# Fitting a minibinder to an anti-sigma factor kinase

A surface that mixes charged and oily side chains poses a chemical problem: a binder must cover the hydrophobic groups without stranding charges away from water or a partner. Such a site lies on the anti-sigma regulatory factor (Ser/Thr protein kinase) of Allonocardiopsis opalescens, where helices present leucines among arginines and acidic residues. All structures and binding outcomes here come from computation, not measurement.

Target sequence: MSNLALRNSDRLRHEADAAATFRGTIAAVPDARRWTRRMLAHAGVPADVADTALLLVSELAANAVRHTRSGEPGGRFRLRVRCAAGAVRVECDDQGGRDGARPRYTMSAPDAVGGRGLALVARLSAAYGHRTAPSGGTAHVELRWPAPSRT

Starting minibinder: GLRRRVRRFRREFRRLARRLGVSPRDARRYRRLFREIARAIRELERTGDRDEFRRRARNPLVKAYDKYGRSRTGDRLLVELADMIKELAPQ

The 91-residue binder meets the target mainly through its third and fourth helices. Each mutant is compared with the parent sequence, meaning the best design up to that point.

## K86E

Binder Lys86, in helix 4, grazes target Ala122 and Arg123. What happens when it becomes glutamate?

The change is predicted to impair binding, and the model cannot place the mutant confidently. An acid near arginine looks attractive, but it may be repelled by the backbone carbonyl of Ala122.

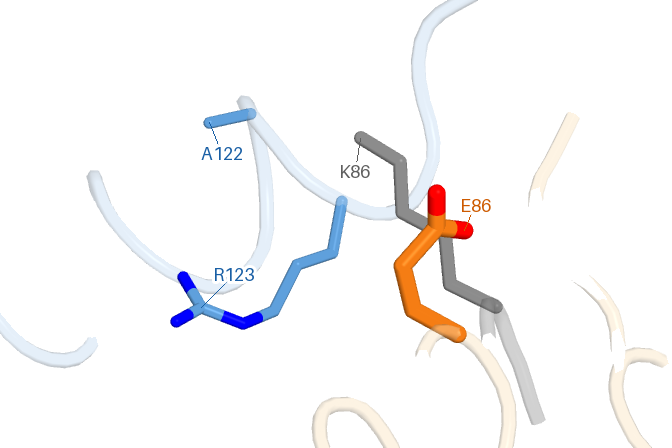
K86E beside target Ala122 and Arg123, with the old side chain gray, the new one orange and target residues blue. Each close-up shows one of several predicted models, with close polar atoms joined by dashes; only those that persist from model to model count as bonds in the text.

## N59M

In helix 3, binder Asn59 lightly brushes target Asp48. How does methionine fare here?

This mutant is far less likely to bind, by the model, and no reliable arrangement emerges. So faint a contact does not explain the loss, though asparagine may help shape the binder locally.

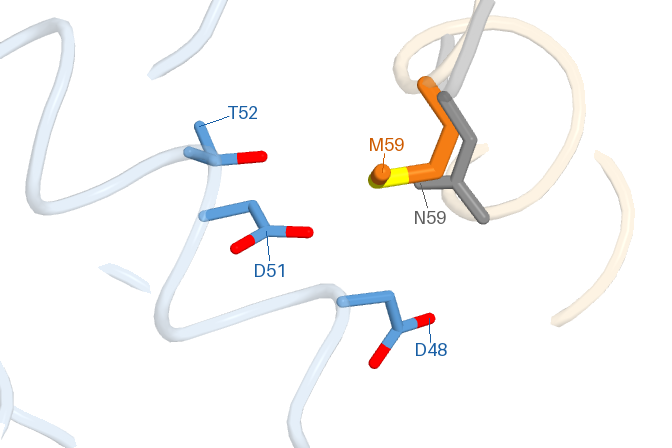
N59M with target Asp48, Asp51 and Thr52.

## K86D

What if binder Lys86, at the edge of target Ala122 and Arg123, becomes the shorter acid, aspartate?

Predicted binding diminishes sharply, and the docking is uncertain. Both acids do worse than lysine, suggesting that negative charge is unwelcome here. Aspartate's poor fit to helices may add to the cost.

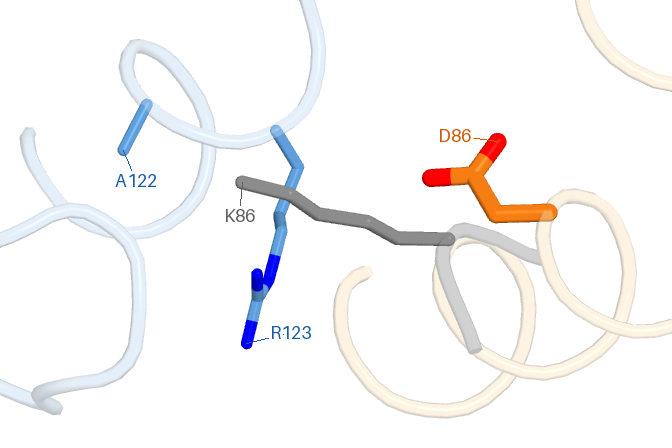
K86D near target Ala122 and Arg123.

## L78A

Binder Leu78, in helix 4, makes only glancing contact with target Leu120. What does trimming it to alanine do?

The mutant is predicted to bind much more weakly, with no dependable placement. Leucine may brace the binder's own helices, a role its target contacts would not reveal.

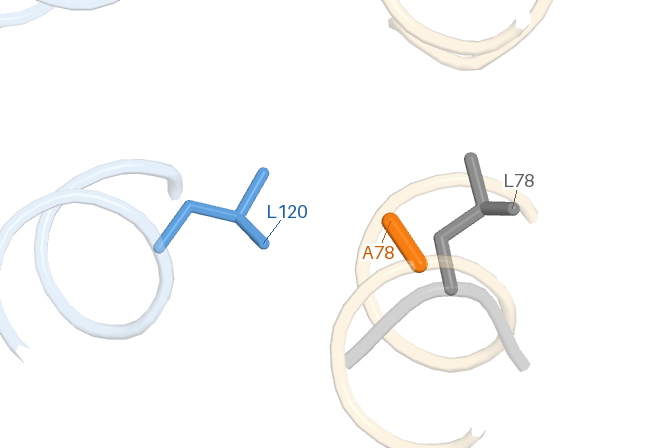
L78A next to target Leu120.

## V62L

From helix 3, binder Val62 rests against target Thr52 and Leu55. How does the larger leucine compare?

The model makes binding far less likely and settles on no convincing complex. Both side chains are hydrophobic, so shape is the probable issue: leucine may overfill a space that suits valine.

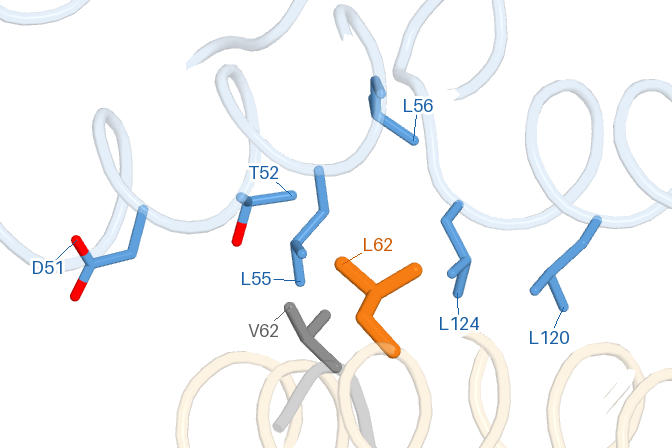
V62L among target Thr52, Leu55, Leu56, Leu120 and Leu124.

## D75N

Binder Asp75, in helix 4, lies against target loop residue Arg116 and forms a salt bridge with it. What follows from neutralizing it to asparagine?

Predicted binding is essentially unchanged, and the parent sequence stays. Asn75 still touches Arg116 and hydrogen-bonds to its backbone, which may offset the lost salt bridge.

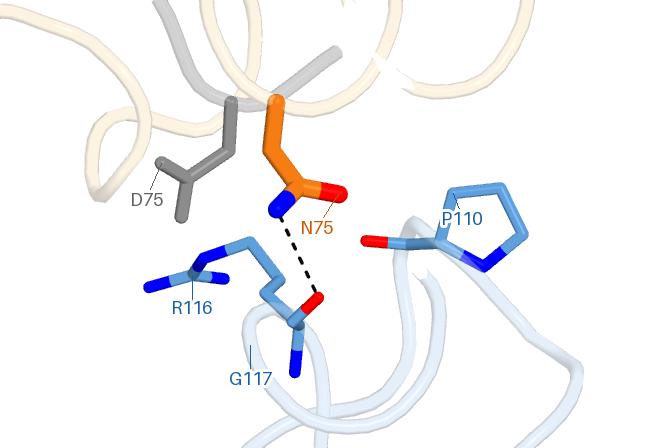
D75N with target Pro110, Arg116 and Gly117.

## R76D

Binder Arg76, also in helix 4, has no lasting contact with the target. What does reversing its charge do?

The change is predicted to improve binding, and R76D joins the parent sequence. Asp76 forms a salt bridge with target Arg116, plausibly turning repulsion into attraction. Elsewhere, binder Val62 gains contact with target Asp51, and binder Lys86 hydrogen-bonds to the backbone of target Ala122.

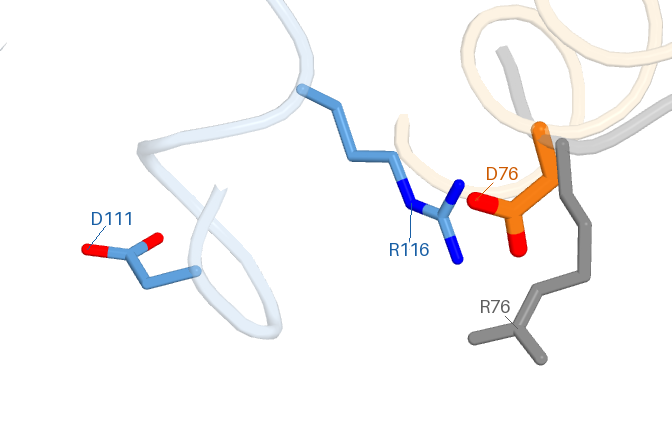
R76D with target Asp111 and Arg116.

## Y65S

Binder Tyr65, in helix 3, spreads across target Leu55, Ser58, Glu59 and Leu120, and hydrogen-bonds to Glu59. What is the effect of serine, which also carries a hydroxyl?

Binding is predicted to be severely impaired, and the mutant's position on the target is unresolved. Serine probably cannot reach the glutamate, and it has no ring to cover the leucines.

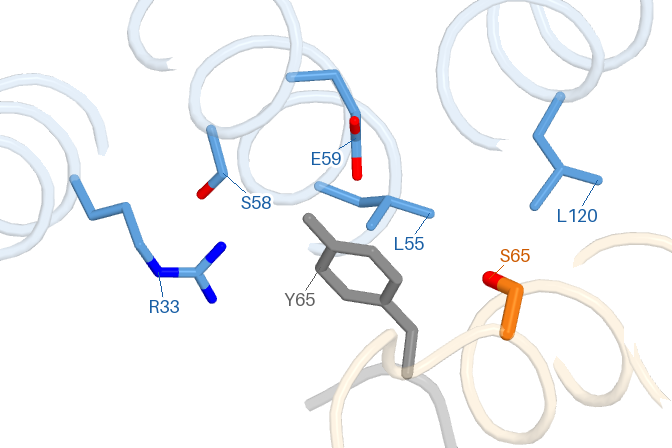
Y65S with target Leu55, Ser58, Glu59 and Leu120.

## Y65N

Asparagine is longer than serine and can also donate hydrogen bonds. How does it do in place of binder Tyr65, against the same leucines and Glu59?

This mutant is predicted to bind far more weakly than the parent sequence, without a trustworthy docking. Together, the two substitutions suggest that polarity cannot replace tyrosine's reach and aromatic surface.

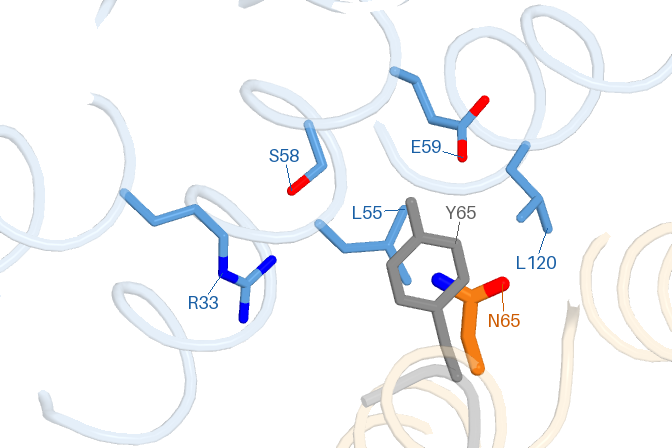
Y65N laid onto the parent's pose, with target Leu55, Ser58, Glu59 and Leu120.

## V79F

Binder Val79, in helix 4, sits against target Ala119 and Leu120. What comes of introducing phenylalanine?

The change is predicted to diminish binding greatly. Phe79 touches target Arg116 and Arg123 as well as the original partners, and binder Asn59 meets target Asp48. However, binder Tyr65 trades target Glu59, hydrogen bond included, for Arg116, and binder Val62 loses target Asp51. The bulky ring seems to push the interface out of register.

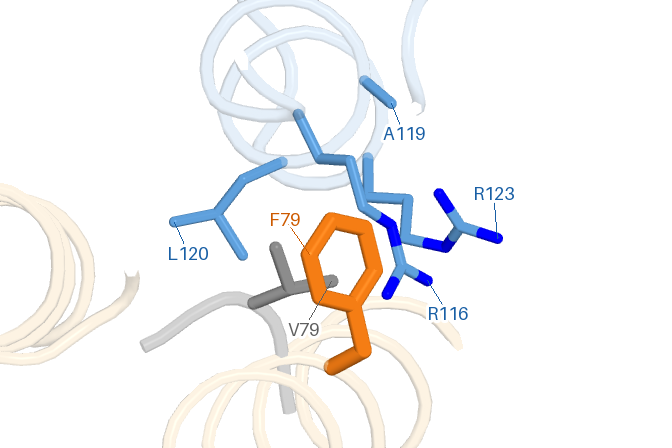
V79F among target Arg116, Ala119, Leu120 and Arg123.

## D51I

Binder Asp51, in helix 3, holds no steady contact with the target. Does isoleucine make a difference?

By the model, the mutant is less likely to bind. Ile51 makes no steady contact either, so the interface offers no explanation. Aspartate may help stabilize the start of its own helix.

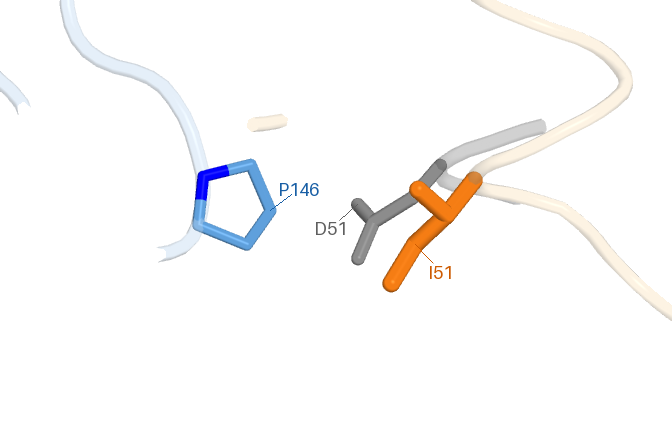
D51I with target Pro146.

## D76Q

Binder Asp76 pairs with target Arg116 through a salt bridge. What happens with neutral glutamine?

Weaker binding is predicted. Gln76 touches Arg116 without a salt bridge, and binder Arg72 now lies close to that like charge. With aspartate outperforming both arginine and glutamine, negative charge appears to be what this position contributes.

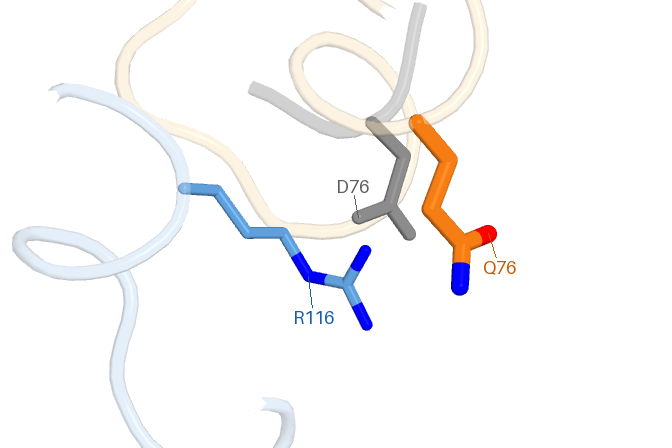
D76Q beside target Arg116.

## Q91L

The binder's terminal Gln91 skims target Ser125, Ala126 and Arg144. How does leucine behave there?

The change is predicted to impair binding. Leu91 settles against Ala126, binder Asp51 meets target Pro146, and binder Arg70 is no longer close to target Arg66. These seemingly helpful shifts do not explain the result, though an exposed chain end may prefer a polar residue.

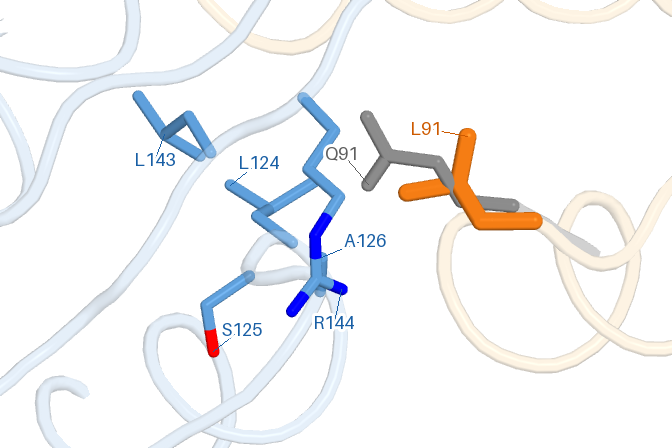
Q91L with target Ser125, Ala126 and Arg144.

## D66F

Binder Asp66, in helix 3, forms a salt bridge with target Arg33. What results from exchanging it for phenylalanine?

The change is predicted to boost binding greatly, and the parent sequence now carries R76D/D66F. Phe66 lies against target Arg33, Leu54 and Leu55. Covering these leucines and the arginine's hydrocarbon stem is probably worth more than an exposed ion pair. Binder Asp51 also meets target Pro146, and binder Arg70 leaves the vicinity of target Arg66, but both shifts occur with Q91L too, so the ring is the likelier explanation.

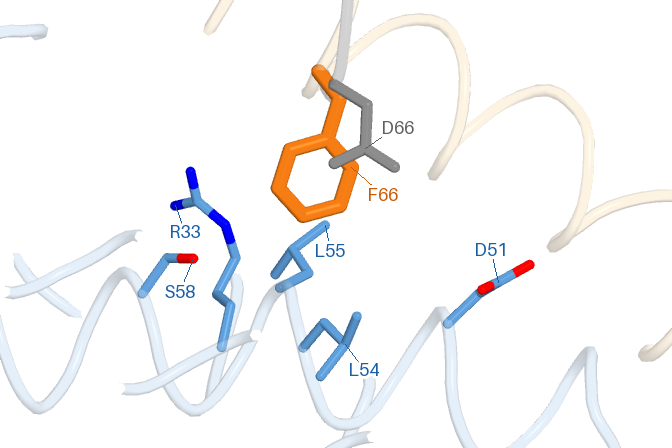
D66F with target Arg33, Leu54 and Leu55.

## R58I

Binder Arg58, in helix 3, leans on target Leu124 and hydrogen-bonds to its backbone. How does isoleucine fare beside this leucine?

The mutant is predicted to bind much more weakly. Ile58 keeps the contact but cannot make the hydrogen bond, and binder Ala82 loses Leu124. Binder Asn59 gains target Asp48 and Asp51, and binder Val79 reaches target Arg116, yet these do not compensate. Arginine likely anchors the end of the target helix through its exposed carbonyl.

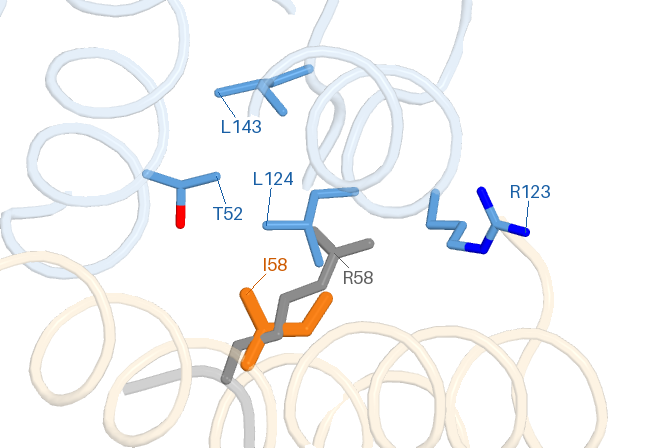
R58I with target Thr52, Arg123, Leu124 and Leu143.

## The resulting design

The best design overall is R76D/D66F. It is predicted to bind far more tightly than the starting minibinder, and its modelled interface is confident.

Final sequence: GLRRRVRRFRREFRRLARRLGVSPRDARRYRRLFREIARAIRELERTGDRDEFRRRARNPLVKAYFKYGRSRTGDDLLVELADMIKELAPQ

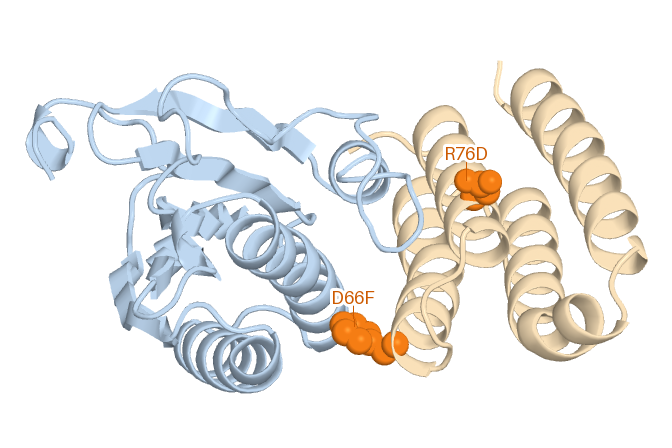
The whole final complex, target pale blue and binder pale orange, with the R76D/D66F side chains as orange spheres.

## What this target wants from a binder

The predictions favor a closely fitted hydrophobic center over target Leu54, Leu55 and Leu120. On the binder, that means phenylalanine at 66, tyrosine at 65 with its hydroxyl reaching target Glu59, and compact valines at 62 and 79.

Around this center, they favor specific polar partners: an acid at binder position 76 for target Arg116, and binder Arg58 and Lys86 for the backbone of target Leu124 and Ala122. Position 75 accepts aspartate or asparagine. Binder Arg55, Arg70 and Asp83 form modelled salt bridges with target Asp48, Glu59 and Arg123, respectively, although no mutant tests them.

The predictions argue against enlarging either valine, shrinking Tyr65 or Leu78, placing acids at 86, and making binder positions 51, 58, 59 or 91 hydrophobic. Added nonpolar surface is favored where it covers exposed target leucines without displacing the neighboring contacts.